# Mutating a minibinder against a DUF302 domain-containing protein

Target, a DUF302 domain-containing protein: MQKVEQELQKEGFKILTTIDAQAKFKEKLDIDFPKYMILGACNPKLAHKAISTEWNIGLLLPCNVIVYEKNNKVWVGIMKPTAAMSSVENEALEGLASEVEAKLKRTFDNI

Starting minibinder, 63 residues: AEFPMIWIDAKTMQELISLIRQFMELDDDDDDGDGEERKRRIFRRFERLTDRVTEEAEAELES

Co-folded model of the target and the binder:
Amino acid sequence: MQKVEQELQKEGFKILTTIDAQAKFKEKLDIDFPKYMILGACNPKLAHKAISTEWNIGLLLPCNVIVYEKNNKVWVGIMKPTAAMSSVENEALEGLASEVEAKLKRTFDNI
Amino acid sequence: AEFPMIWIDAKTMQELISLIRQFMELDDDDDDGDGEERKRRIFRRFERLTDRVTEEAEAELES
Repeated sequence: MQKVEQELQKEGFKILTTIDAQAKFKEKLDIDFPKYMILGACNPKLAHKAISTEWNIGLLLPCNVIVYEKNNKVWVGIMKPTAAMSSVENEALEGLASEVEAKLKRTFDNI
Repeated sequence: AEFPMIWIDAKTMQELISLIRQFMELDDDDDDGDGEERKRRIFRRFERLTDRVTEEAEAELES
């Protein structure tokens, strides 16, 4: 977790929300679930540009990331910014979506 | 990268988030019989969706 947060911060992302799904399933159902973290990450400058370009994009922010164990591996799942922004049908967002996607790819390549 | 990275479409990610949010919002003490069963159903759906995402990612790596 600390390395994920550190690498996100290098690209301007702040973790706004954290959900520990493993802990919640154990707490509520006494289930031994593998490690599974759900993060809400936001780059304030890019988020401001996105909202200024297309107000309805706020429904898709922050950028969500999951980090979980499966098949003896740790997976990092990231909501694809270009796919998410294309659902809003605003071509002005395409460059911004690509910039966000590149930043996230660098983040997780360095973990 | 040391960990496999998966791009997840917005619809799937939003469903995962919605399921865990619903799970967290259920009150343990309001309805003992129905509450736990609802939580177990949400859990199973969350687990199946995660499994599906992982399977699709593994298939993509093979192609």

The binder's strand pairs with a target strand through backbone hydrogen bonds at target V76 and I78. Its two helices cover a largely hydrophobic surface that includes target I19, F25, F33, I38 and I66, with several lysines nearby.

Every structure and binding verdict here comes from computation rather than experiment. All mutations are in the binder, and each trial is compared with the parent sequence, the best design up to that point.

## The strand and the hydrophobic face

In trial 1, E2G with I17L yields a binder predicted to grip the target about as firmly as the parent sequence. Leucine meets target N64 as isoleucine does, while position 2 gives up its backbone hydrogen bond to target I111. Neither mutation is kept.

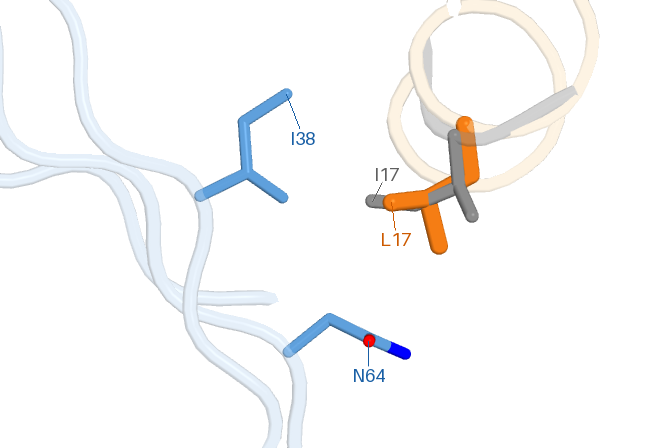
I17L beside target I38 and N64, with the old side chain gray, the new one orange and target residues blue. These views use one predicted model apiece and draw its polar contacts as dashes; the discussion ignores those that don't recur across predictions.

Trial 2 carries M24L and F46D, and is predicted to underperform the parent sequence by a wide margin. In the parent, binder M24 touches target I19 and K24, and binder F46 sits among target F25, F33, Y36 and I38. The variant cannot be placed reliably. Burying a carboxylate among those residues is a likely cost, though M24L is not tested separately.

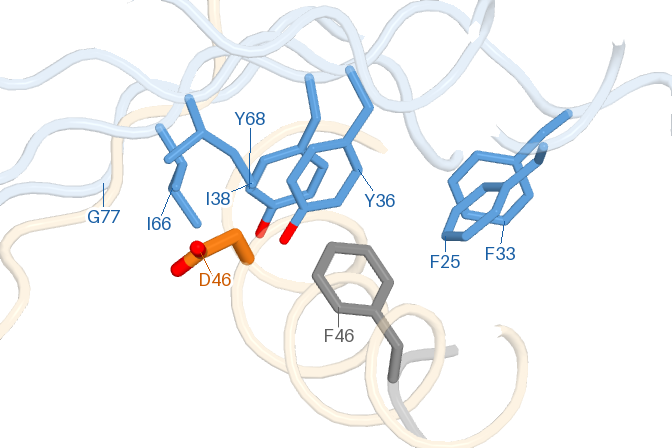
F46D laid onto the parent's pose, near target F25, F33, Y36 and I38.

In trial 3, the P4A, I20M and S63Q variant gains predicted affinity. Methionine keeps isoleucine's contacts with target I19, F25 and I38 and also reaches target A21 and K24. Alanine supplies the backbone NH that proline lacks and adds a hydrogen bond to target V74, which binder E2 now also bonds. Position 63 makes no lasting contact either way. Fuller packing and longer strand pairing may both help, and this variant becomes the parent sequence.

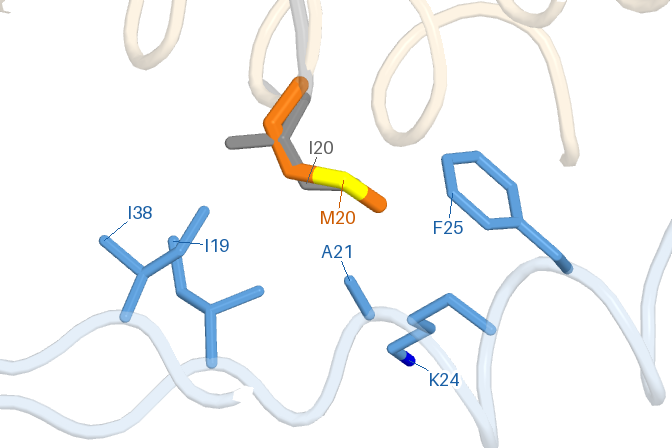
I20M among target I19, A21, K24, F25 and I38.

Modelled binding after M5P, I6M and I8V, in trial 4, is on par with the parent sequence. Proline keeps target F108 but loses target I78 and K105. Methionine at 6 adds target G77, while the smaller valine loses target I66 and a backbone hydrogen bond to target K80. Gains and losses may cancel, and the parent stays.

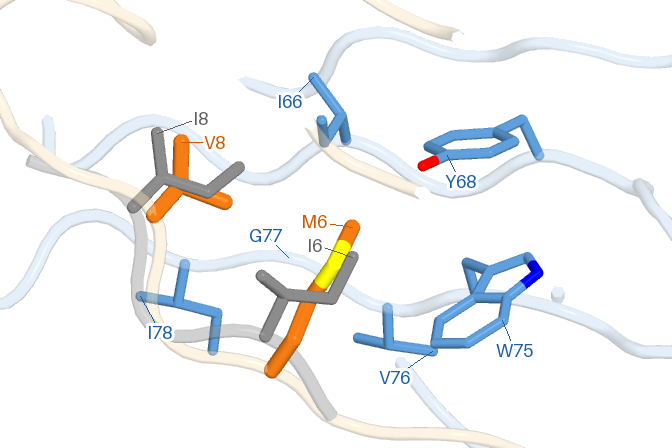
I6M and I8V against target I66, Y68 and W75 through I78.

Trial 5 makes I8S, M13T and M20Y, and the computed verdict is strongly destabilizing for binding. No dependable bound structure emerges. Small polar residues replace binder I8 and M13, which both cover target I66, and a rigid ring replaces the flexible methionine beside target F25. Lost burial or crowding could be responsible.

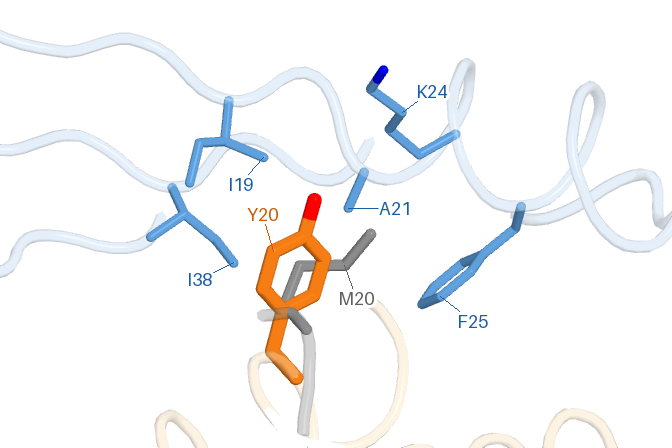
M20Y with target I19, A21, K24, F25 and I38.

In trial 6, combining A4R, I17L and F43P yields a binder expected to grip less firmly. Arginine preserves the strand's hydrogen bonds, and leucine still meets target N64. Proline loses phenylalanine's contact with target F33 and may distort the second helix, making it the likeliest cause.

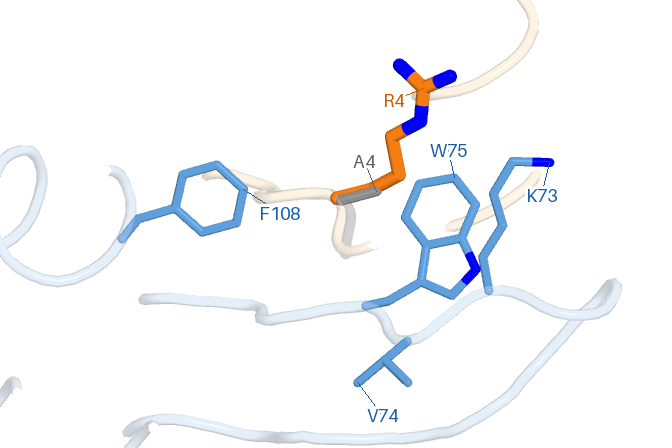
A4R near target K73, V74, W75 and F108.

Trial 7 carries A1S, I6M and I8V, and is predicted to outperform the parent sequence. Valine again releases target I66 and K80, but methionine at 6 now reaches target I66 as well as G77, perhaps filling in for its smaller neighbour. Serine makes no lasting contact. The same pair is neutral alongside M5P in trial 4, and the contacts do not fully explain the difference. All three mutations are carried forward.

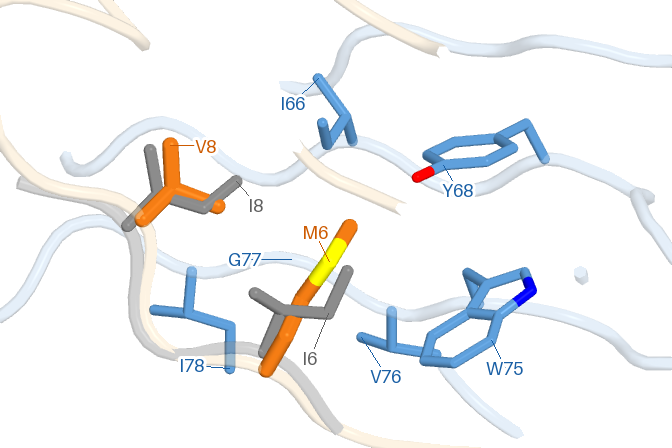
I6M and I8V with target I66, Y68, W75, V76, G77 and I78.

## Along the two helices

In trial 8, the M13S, F46L and E58D variant loses a great deal of predicted affinity. Serine keeps target M79 but lets go of target N64, I66 and I78, and leucine retains only target F25. Aspartate trades a hydrogen bond to target N71 for a salt bridge with target K73. Shrinking two hydrophobic side chains probably outweighs that new charge pair.

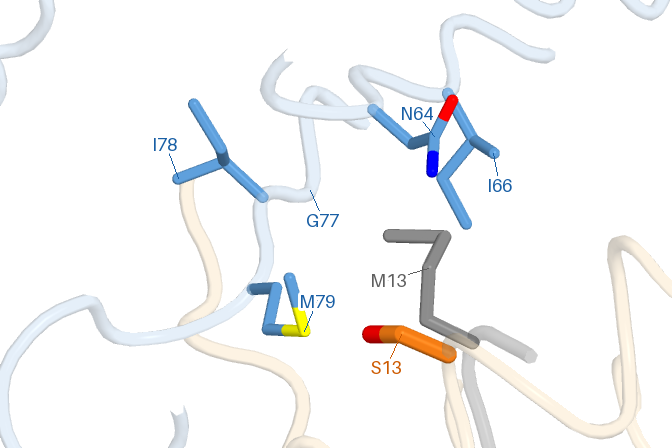
M13S beside target N64, I66, G77, I78 and M79.

Computed binding after A10P and T50V, in trial 9, is level with the parent sequence. Proline, at the start of the first helix, adds target A83 to alanine's contacts with target M79 and A84. Valine still lies against target Y36 and Y68 but lacks the hydroxyl that hydrogen-bonds to the former. The effects may offset each other, and the parent is unchanged.

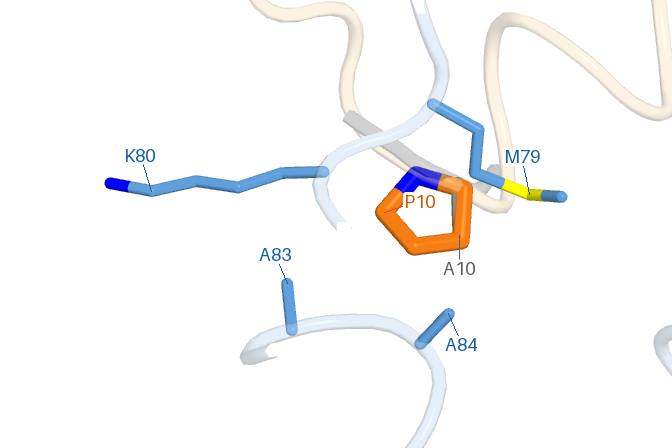
A10P near target M79, K80, A83 and A84.

Trial 10 makes E2D, L16F and T54M, and the predicted verdict is sharply destabilizing for binding. Aspartate keeps the backbone bond to target V74. Methionine stays against target K70 and W75 but loses threonine's hydrogen bond to target Y68. Phenylalanine presses on target I66, which leucine only grazes, and binder M13 loses target I78. Crowding is possible, but these modest shifts do not clearly explain so large a drop.

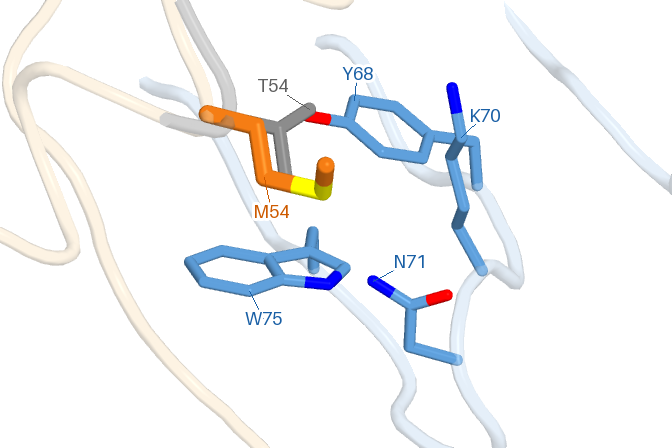
T54M among target Y68, K70, N71 and W75.

In trial 11, combining F23D, D27I and E58R yields a binder modelled to hold the target less firmly. Aspartate abandons the ring's contacts with target K24, F25, K28 and L29, suggesting that these lysines offer their aliphatic stems more readily than their charges. Isoleucine merely brushes target K28, and arginine loses glutamate's hydrogen bond to target N71.

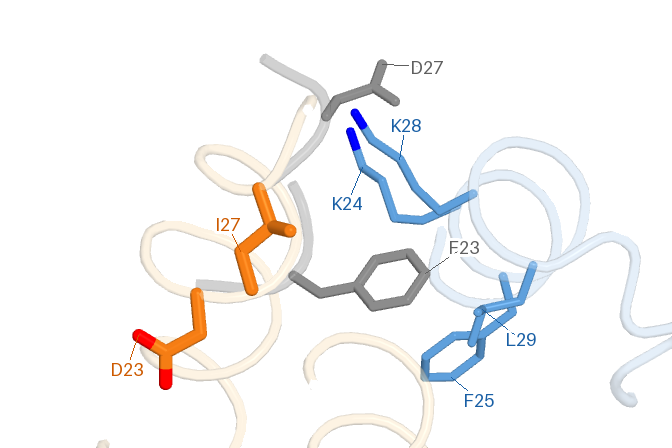
F23D and D27I beside target K24, F25, K28 and L29.

Trial 12 carries M5P and A10P, and is predicted to bind better than the parent sequence. Position 5 keeps target F108, position 10 adds target A83, and binder W7 and V8 pick up target F108 and I78, respectively. The prolines may stiffen the backbone in its bound shape at positions that donate no hydrogen bond to the target. Each also appears in a neutral trial, so the accompanying mutations seem to matter. Both join the parent sequence.

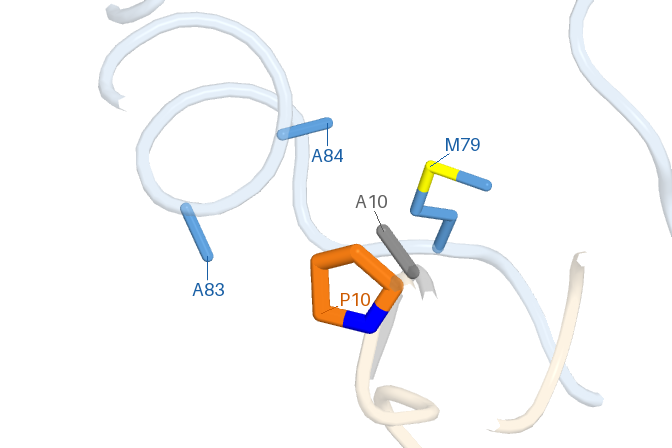
A10P against target M79, A83 and A84.

In trial 13, the E2D and M20R variant loses predicted affinity. The backbone bond from position 2 to target V74 survives. Arginine keeps target I19 and I38 but loses target A21, K24 and F25, and its charge probably suits this hydrophobic, lysine-edged patch poorly.

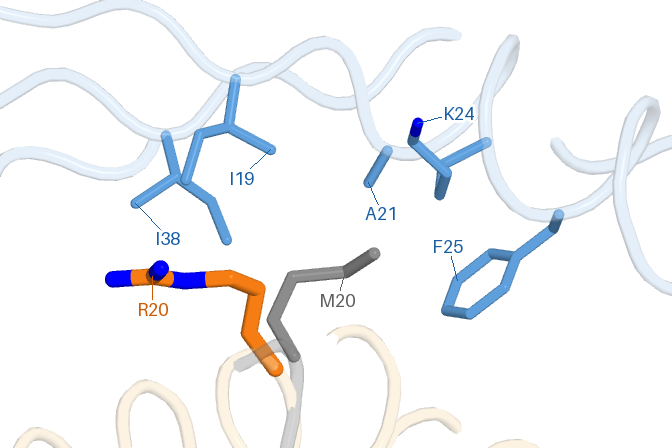
M20R among target I19, A21, K24, F25 and I38.

Predicted binding after M20E, F46N and A57L, in trial 14, is far worse than that of the parent sequence. The variant finds no reliable placement, so the effect of leucine, where alanine touches target W75, is unclear. Binder positions 20 and 46 both cover target F25 and I38 in the parent, and making them polar plausibly dismantles that core.

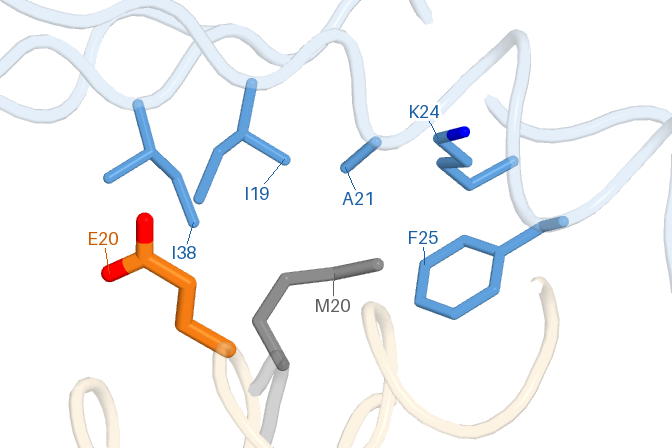
M20E laid onto the parent's pose, with target I19, A21, K24, F25 and I38.

## The strand's ends and the helical contacts

Trial 15 makes F3W, F23Y and R40P, and the computed verdict is destabilizing for binding. Both new rings keep the old contacts, with tryptophan adding target V4 and tyrosine a hydrogen bond to the backbone of target K24. Proline still touches target L29, but binder K39 loses that residue and sits near the like charge of target K28. A disturbed second helix may outweigh the additions.

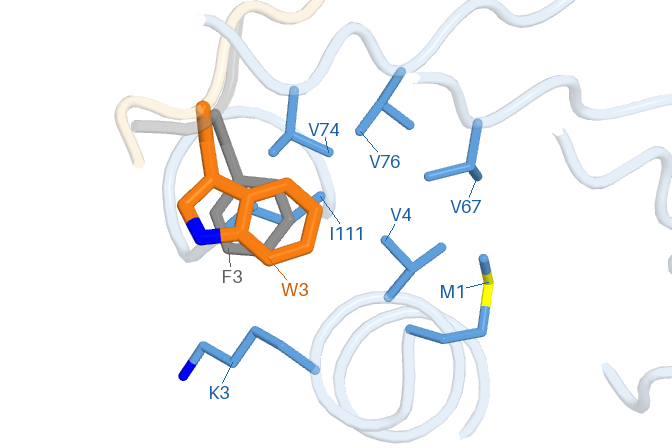
F3W near target K3, V4, V74, V76 and I111.

In trial 16, combining P5M, V8W and F46I yields a binder predicted to grip much less firmly. Methionine adds target I78, and tryptophan recovers target I66 and the backbone bond to target K80. Isoleucine, however, keeps only target F25, as leucine does in trial 8. Losing the ring at 46 is a plausible cause, though tryptophan may also crowd binder M6, which loses target G77.

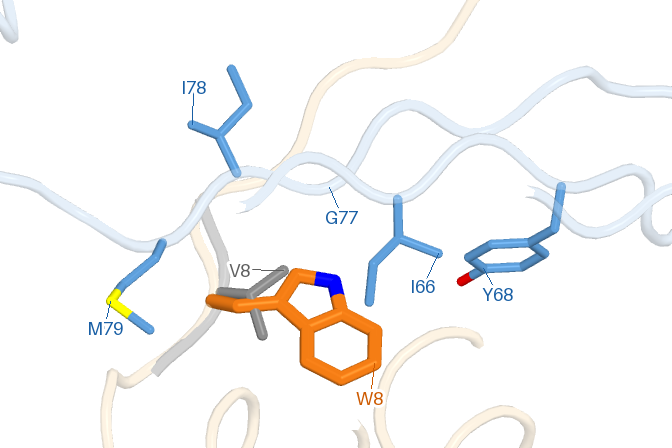
V8W beside target I66, Y68, G77, I78 and M79.

## The whole interface

The best design comes from trial 12 and is predicted to bind far better than the start. It carries A1S, P4A, M5P, I6M, I8V, A10P, I20M and S63Q.

Final sequence: SEFAPMWVDPKTMQELISLMRQFMELDDDDDDGDGEERKRRIFRRFERLTDRVTEEAEAELEQ

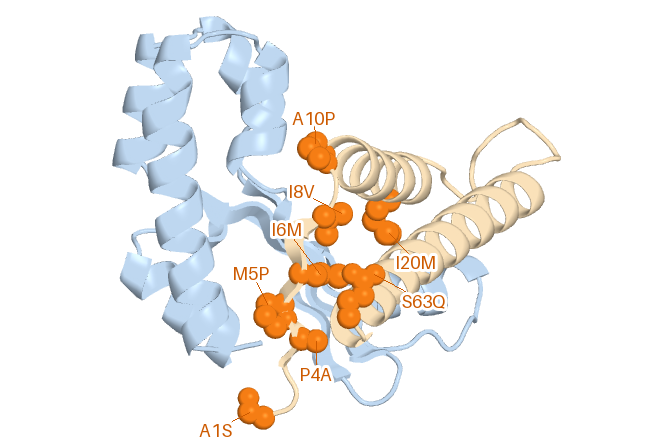
The final complex, with the target pale blue, the binder pale orange and side chains that differ from the start as orange spheres.

The predictions favor a binder strand whose positions 2, 4, 6 and 8 hydrogen-bond to the backbone of target V74, V76 and I78, with aromatic side chains at 3 and 7. Methionine at 6 with valine at 8 fits this arrangement, as do prolines at 5 and 10.

On the binder's helices, they favor flexible, hydrophobic methionines at 13 and 20, and phenylalanines at 23, 43 and 46 around target F25. Binder T50, T54 and E58 supply hydrogen bonds to target Y36, Y68 and N71.

They disfavor charged or small polar residues on the hydrophobic face, prolines within the second helix, and every replacement tried for binder F46. Because each trial combines mutations, these preferences for individual positions remain inferences.